# Editing a nanobody against a WYL domain-containing protein

The target is a WYL domain-containing protein from Deinococcus wulumuqiensis.

Target sequence: MYQQRRNMRSEIIDAIGDKKIITFTYSGKHRKVEPHCLGENASGNIILRGYQIDGGSISREPEGWKLFKVEGISSLEILDADFDVRKDYKRNDSAMSKIISQI

Starting nanobody, numbered sequentially rather than by an antibody scheme: DVQLVESGGGLVQPGGSLRLSCAASGDTIITYTLGWYRQAPGKQRELVATITDYDITKYADSVKGRFTISRDNAKNTVYLQMNSLRPEDTAVYYCNARDNIYEDSADEYWGQGTLVTVSS

All structures and binding outcomes here are computed, not measured.

## Candidate 1: Asp53→Tyr and Glu103→Tyr

What happens when two acidic residues, in CDR2 and CDR3, become tyrosines?

Prediction: Computed binding goes down sharply. Asp53 forms a salt bridge with target Arg49, while Glu103 pairs with target Arg31 and Lys66 and hydrogen-bonds to the target's Ser57–Ser59 loop. Tyrosine cannot supply the negative charge, a plausible cause, though the candidate has no reliable pose to inspect. The starting nanobody remains the working design.

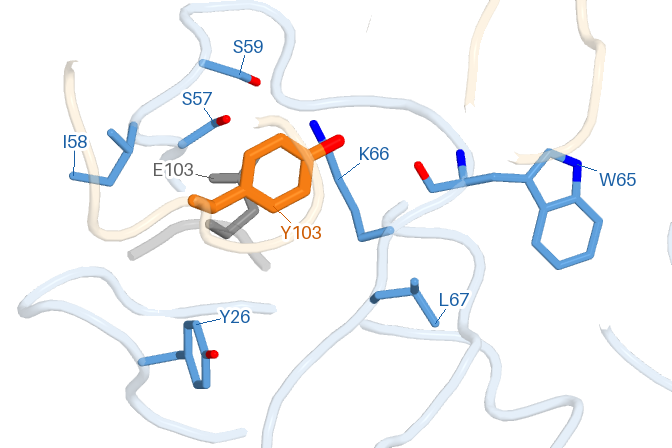
Glu103→Tyr laid onto the earlier pose, with the old side chain gray, the new one orange and target residues, including Ser57 and Lys66, blue. Each close-up shows one of several predicted models, with close polar atoms joined by dashes; the text follows the consensus of the predictions, so the two can differ.

## Candidate 2: Ile56→Trp and Tyr102→Gln

What if CDR2 gains an aromatic side chain while CDR3 gives one up?

Prediction: The candidate ranks about the same. Ile56 rests against target Trp65, and the larger tryptophan also reaches target Tyr51, Gly64 and Asp88. Gln102 loses tyrosine's hydrogen bonds to target Tyr26 and Asn41 and its packing against target Ile47, Leu67 and Lys69. Gain and loss may cancel, or both may be small. Neither edit is kept.

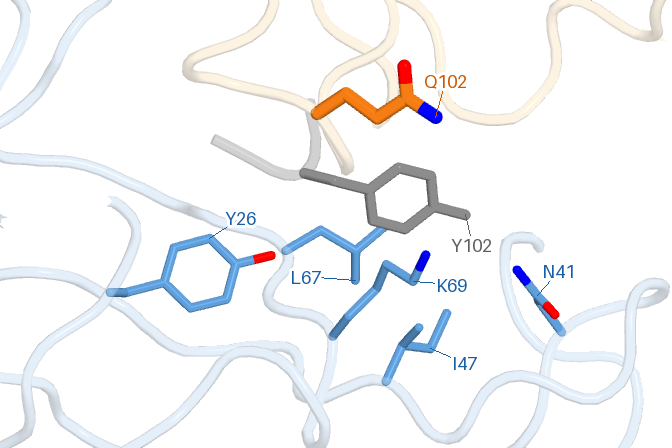
Tyr102→Gln beside target Tyr26, Asn41 and Leu67.

## Candidate 3: Asp53→Trp and Asp104→Glu

How does a bulky CDR2 residue fare alongside a longer acid in CDR3?

Prediction: The pair is expected to hurt and is dropped. Glu104 preserves the salt bridge to target Lys69. Trp53 lies against target Arg49, Asp93 and Ala95 but cannot pair with the arginine's charge, making it the likelier cause.

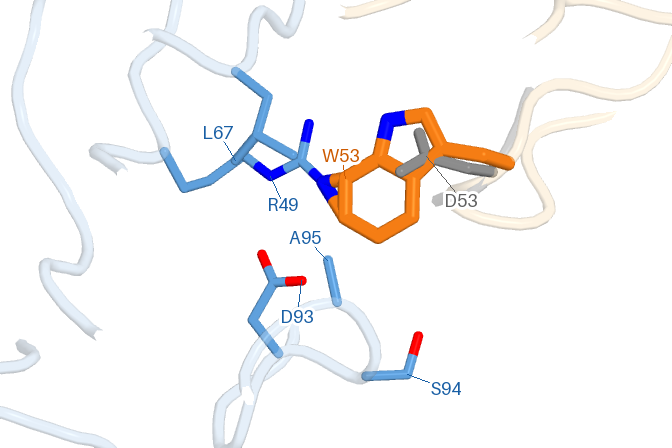
Asp53→Trp near target Arg49, Asp93 and Ala95.

## Candidate 4: Tyr102→Met and Ser105→Val

What do two nonpolar replacements do in CDR3?

Prediction: Computed binding is essentially unchanged, and the working design stays. Met102 holds none of tyrosine's contacts, and Val105 loses serine's faint touch on target Ile58. The backbone of binder Ile101 picks up a hydrogen bond to target Tyr26, perhaps compensating.

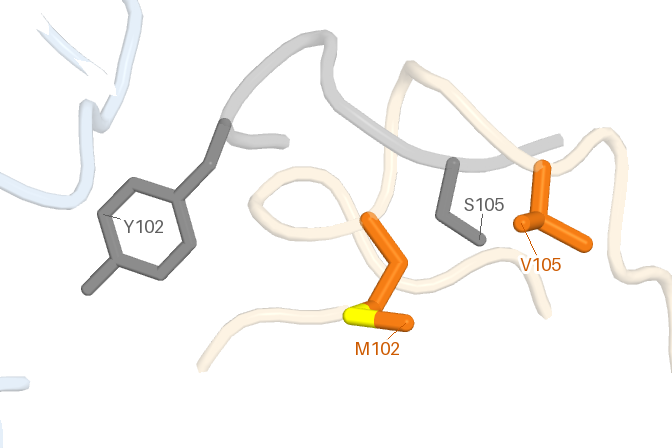
Tyr102→Met and Ser105→Val, with the old binder laid onto the new pose and no target residue near enough to draw.

## Candidate 5: Asp53→Asn and Tyr102→Ser

Suppose both loops receive a small, neutral, polar residue: what follows?

Prediction: The ranking hardly moves, and neither edit is adopted. Asn53 replaces the salt bridge with hydrogen bonds to the same target Arg49, suggesting that a compact polar partner can suffice. Ser102 only grazes target Tyr26, so the tyrosine again looks dispensable.

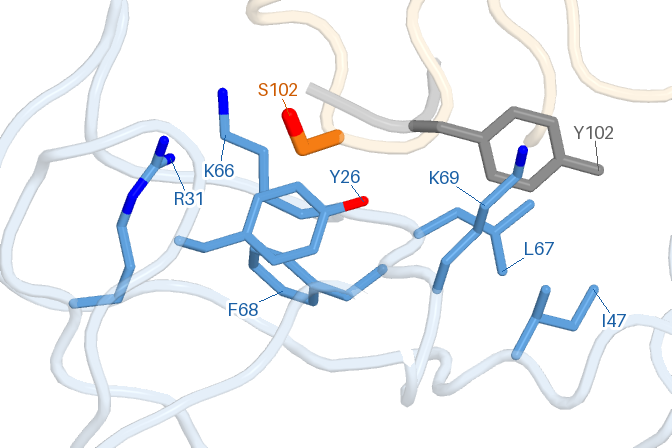
Tyr102→Ser near target Tyr26, Ile47 and Leu67.

## Candidate 6: Asp53→Tyr and Glu103→Met

How does flexible methionine in CDR3 combine with tyrosine in CDR2?

Prediction: This candidate ranks far worse and is discarded. No dependable pose emerges. Methionine has roughly glutamate's reach but no charge for target Arg31 and Lys66, and Tyr53 also removes the acid facing target Arg49. Either loss could matter.

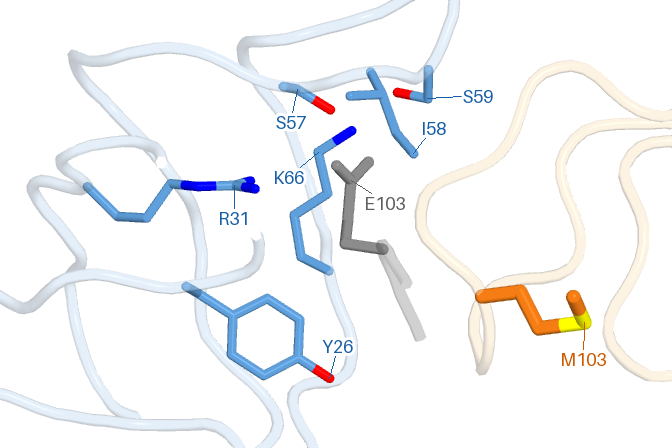
Glu103→Met with target Arg31, Ser57 and Lys66.

## Candidate 7: Tyr54→His and Glu103→Tyr

What if CDR2 loses a tyrosine and CDR3 gains one?

Prediction: A much weaker binder is expected, so both edits are left behind. Tyr54 nestles among target Arg49, Trp65, Tyr89 and Lys90, hydrogen-bonding with that lysine. Histidine may fill this site less well, but the pose is uncertain and the salt bridges of binder Glu103 are removed too.

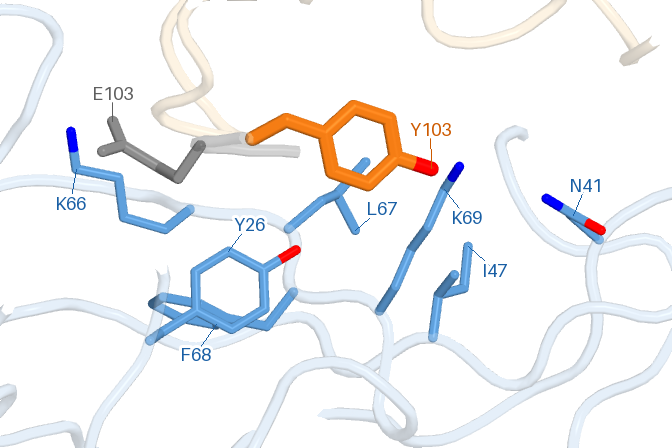
Glu103→Tyr near target Tyr26, Lys66 and Phe68.

## Candidate 8: Asp53→Pro and Glu103→Ala

What comes of making these two acids small and nonpolar?

Prediction: The change is computed to be strongly unfavorable and is not kept. The binder cannot be placed with confidence. Neither side chain can form a salt bridge or hydrogen bond, which suggests that lost polar contacts, beyond any crowding, underlie the setbacks with this pair of positions.

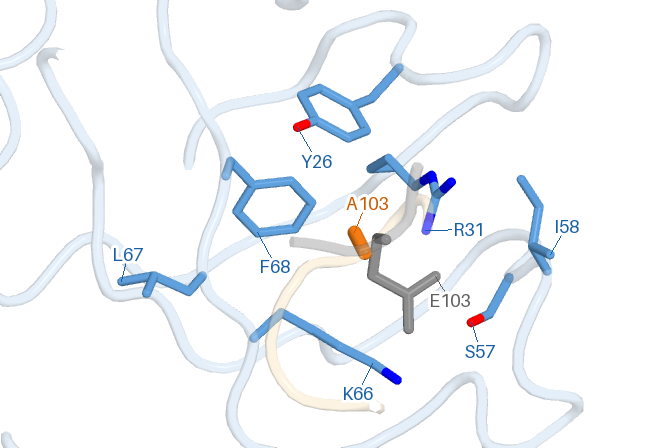
Glu103→Ala beside target Arg31, Ser57 and Lys66.

## Candidate 9: Asn100→Leu and Glu103→Ile

How does CDR3 respond to two branched hydrophobic residues?

Prediction: Computed binding goes down, and the working design stands. Leu100 only brushes target Ser59, where asparagine packs. Ile103 keeps a backbone hydrogen bond to target Ser27 and meets target Phe68, but this packing seems a poor substitute for glutamate's salt bridges and side-chain hydrogen bonds.

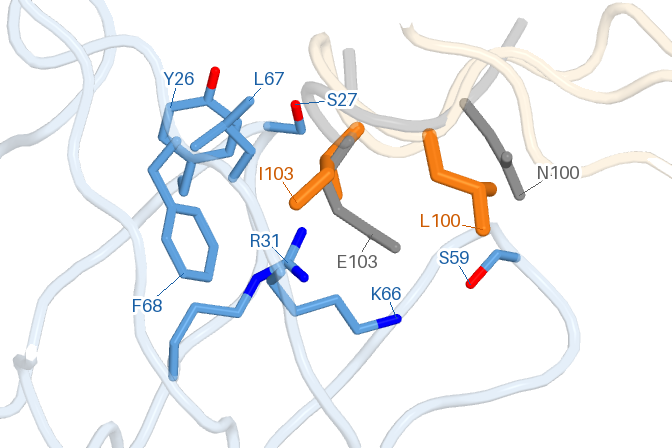
Glu103→Ile and Asn100→Leu with target Ser27, Arg31, Ser59 and Phe68.

## Candidate 10: Thr28→Ser and Asn100→Ala

What does trimming one side chain each in CDR1 and CDR3 do?

Prediction: The candidate ranks better and becomes the working design. Binder position 28 has no steady target contact before or after, and Ala100 touches target Ser59 less than asparagine does. Binder Arg98 also comes near the like-charged target Arg60. These contacts do not explain the gain.

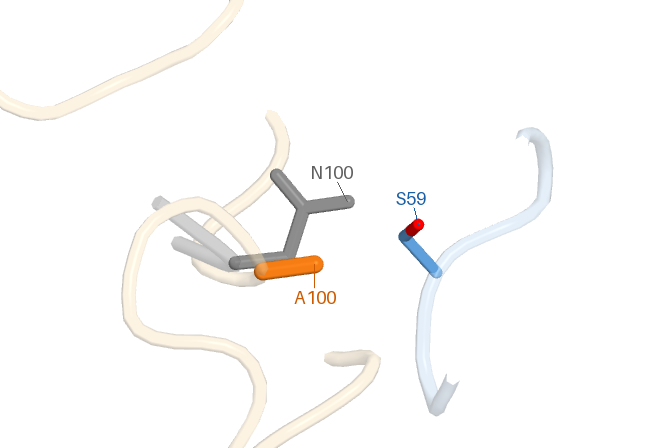
Asn100→Ala beside target Ser59.

## Candidate 11: Tyr54→Asp and Ile56→His

What happens when CDR2 becomes more polar?

Prediction: Computed binding falls steeply, and the edits are dropped. In the working design, both positions lean on target Trp65, and Tyr54 also touches target Asp93. Aspartate removes the ring and could repel that acid, although no trustworthy pose confirms this.

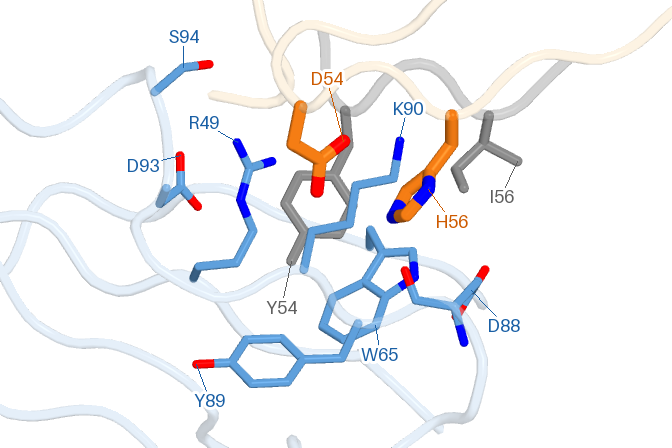
Tyr54→Asp and Ile56→His among target Trp65, Asp88, Lys90 and Asp93.

## Candidate 12: Asp53→Trp and Lys58→Arg

And if two CDR2 side chains grow larger?

Prediction: The pair ranks far worse and is set aside, with its pose unresolved. Arginine could in principle preserve the salt bridge from binder Lys58 to target Glu61, whereas tryptophan cannot preserve the one to target Arg49. Suspicion falls on Trp53 again, without clearing Arg58.

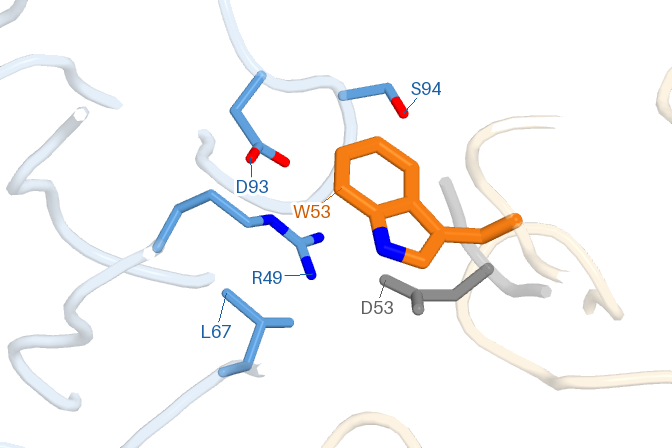
Asp53→Trp beside target Arg49, Asp93 and Ser94.

## Candidate 13: Tyr54→Phe and Tyr102→Phe

What changes when two tyrosines shed their hydroxyl groups?

Prediction: This is expected to be a weaker binder, so both tyrosines stay. The rings still pack, but Phe54 loses the hydrogen bonds with target Lys90, and Phe102 the one with target Asn41. Since binder position 102 tolerates larger changes in earlier candidates, the Tyr54 hydroxyl probably matters more.

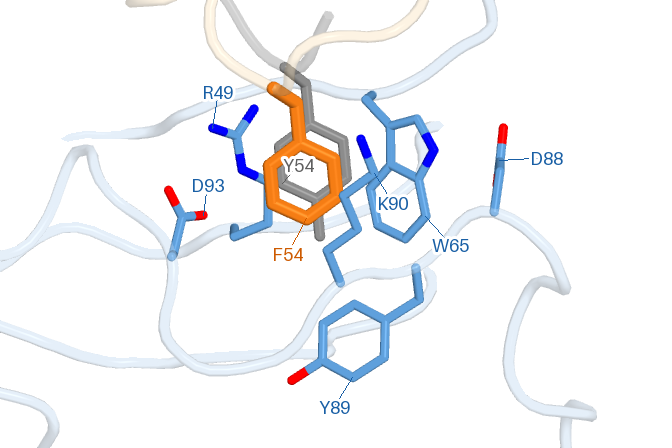
Tyr54→Phe among target Arg49, Trp65 and Lys90.

## Candidate 14: Tyr54→Lys and Tyr102→Asn

How do the same positions fare with an amine and an amide?

Prediction: The edits are expected to hurt badly and are not retained. Modelling yields no convincing pose. Lysine would put a flexible, positive side chain beside target Arg49 and Lys90, where a flat ring sits, and Asn102 removes another ring.

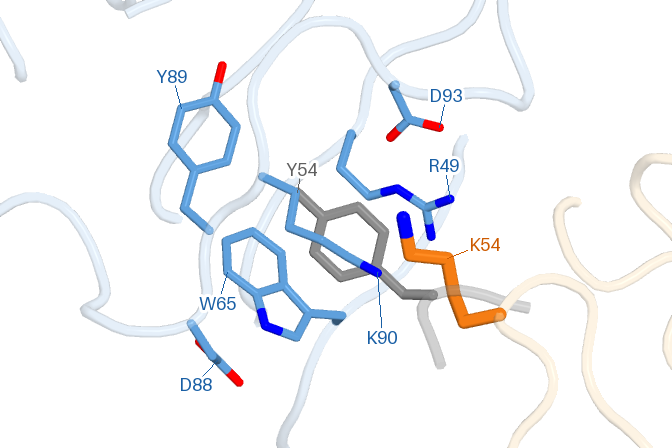
Tyr54→Lys near target Arg49, Trp65 and Lys90.

## Candidate 15: Arg98→Asp and Tyr102→Leu

What does a charge reversal in CDR3 do, together with a leucine?

Prediction: The combination is computed to be unfavorable and is dropped. Asp98 removes the like-charge encounter with target Arg60 but forms no salt bridge, merely skimming target Ser59. Leu102 has no lasting contact, and binder Glu103 loses hydrogen bonds to target Ser27 and Ile58. These losses may outweigh any relief from repulsion.

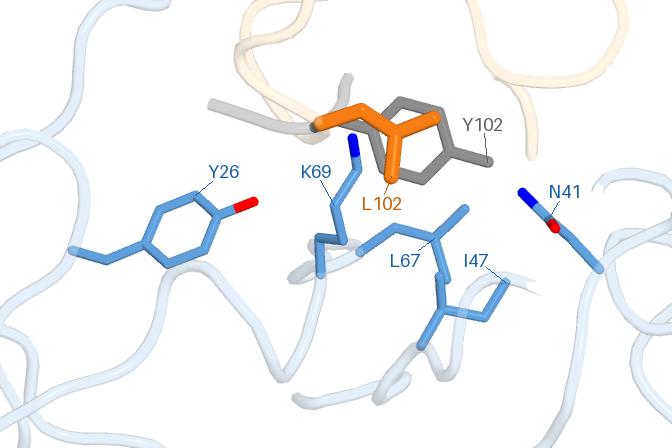
Tyr102→Leu beside target Tyr26, Asn41 and Leu67.

## Candidate 16: Ile101→Leu and Tyr102→Lys

What if neighbouring CDR3 residues become leucine and lysine?

Prediction: Computed binding goes up, and both edits join the working design. Ile101 touches target Leu67 and shares a backbone hydrogen bond with it. Leu101 gives up that bond but spreads across target Ile47, Leu67 and Lys69, the strand surface that Tyr102 covers at the start. Lys102 makes no stable contact, binder Thr31 gains one with target Leu67, and binder Glu103 loses some. Leucine's shape may suit this largely nonpolar patch, but neither edit is tested alone.

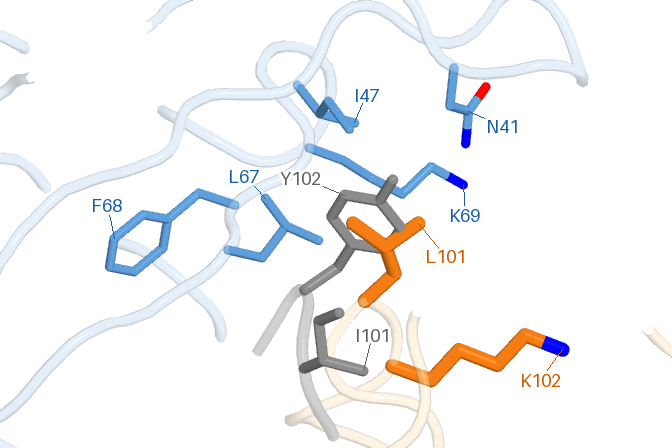
Ile101→Leu and Tyr102→Lys near target Ile47, Leu67 and Lys69, with the old binder laid onto the new pose.

## Candidate 17: Ile30→Val and Tyr54→Pro

How does a shorter CDR1 side chain combine with proline in CDR2?

Prediction: The candidate ranks much worse and is discarded. Binder position 30 shifts from target Ser94 to Ala95. Pro54 still meets target Arg49 and Lys90, but loses target Trp65 and the hydrogen bonds with Lys90, probably the greater cost. Proline also lacks a backbone NH and may constrain the loop.

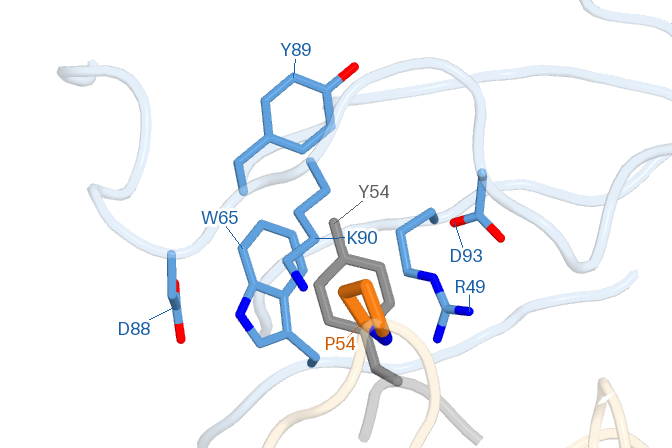
Tyr54→Pro with target Arg49, Trp65 and Lys90.

## Candidate 18: Ile56→Val and Arg98→Gln

What follows from trimming CDR2 and removing a CDR3 charge?

Prediction: Expected binding stays about level, and the working design is unchanged. Ile56 by now only brushes target Trp65 and Asp88, and valine still grazes the tryptophan. Arg98 has no steady contact, and glutamine scarcely reaches target Arg60. Both positions appear peripheral.

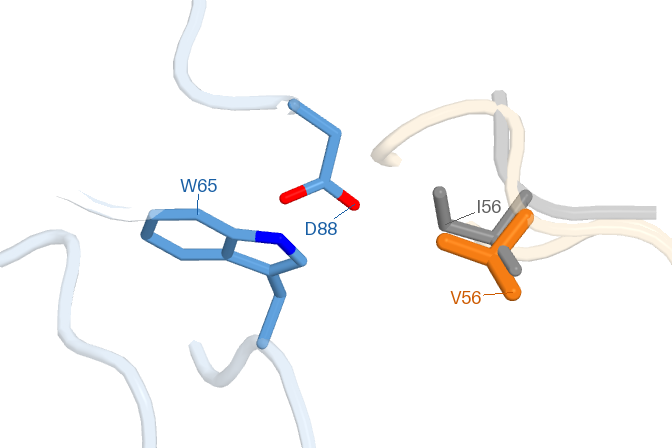
Ile56→Val beside target Trp65 and Asp88.

## Candidate 19: Ala100→Phe and Leu101→Phe

What do two adjacent aromatic rings do in CDR3?

Prediction: Computed binding drops sharply, and neither is kept. Where alanine just touches target Leu67, Phe100 lies against target Ile58 and Ser59. Phe101 retains leucine's partners and adds target Phe68. The added contacts do not explain the drop, though the bulk might strain the loop.

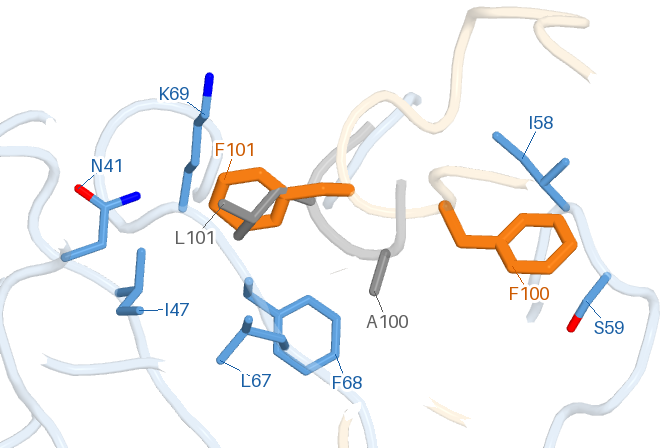
Leu101→Phe and Ala100→Phe with target Ile47, Ile58, Ser59 and Phe68.

## The resulting design and what the target wants

The best design carries Thr28→Ser, Asn100→Ala, Ile101→Leu and Tyr102→Lys. It ranks far better than the start, and its interface is predicted with moderate confidence.

Final sequence: DVQLVESGGGLVQPGGSLRLSCAASGDSIITYTLGWYRQAPGKQRELVATITDYDITKYADSVKGRFTISRDNAKNTVYLQMNSLRPEDTAVYYCNARDALKEDSADEYWGQGTLVTVSS

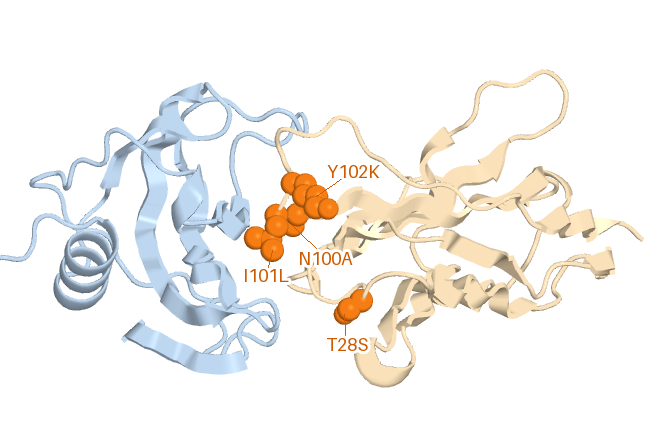
The final complex, with the target pale blue, the binder pale orange and side chains that differ from the start as orange spheres.

Because the edits come in pairs, preferences at single positions are inferences. In CDR2, the predictions favor a compact polar residue at 53, aspartate or possibly asparagine, facing target Arg49. They favor tyrosine at 54, with its ring against target Trp65 and its hydroxyl bonded to the backbone of target Lys90. Binder Asp55 and Lys58 add modelled salt bridges to target Lys90 and Glu61, respectively.

In CDR3, the predictions favor leucine at 101 over target Ile47, Leu67 and Lys69, and glutamate at 103 for target Arg31, Ser57 and Ile58. Small alanine suits position 100, and 102 need not touch the target. They weigh against aromatics or proline at 53, replacing Tyr54, neutralizing Glu103, and putting bulky rings at both 100 and 101.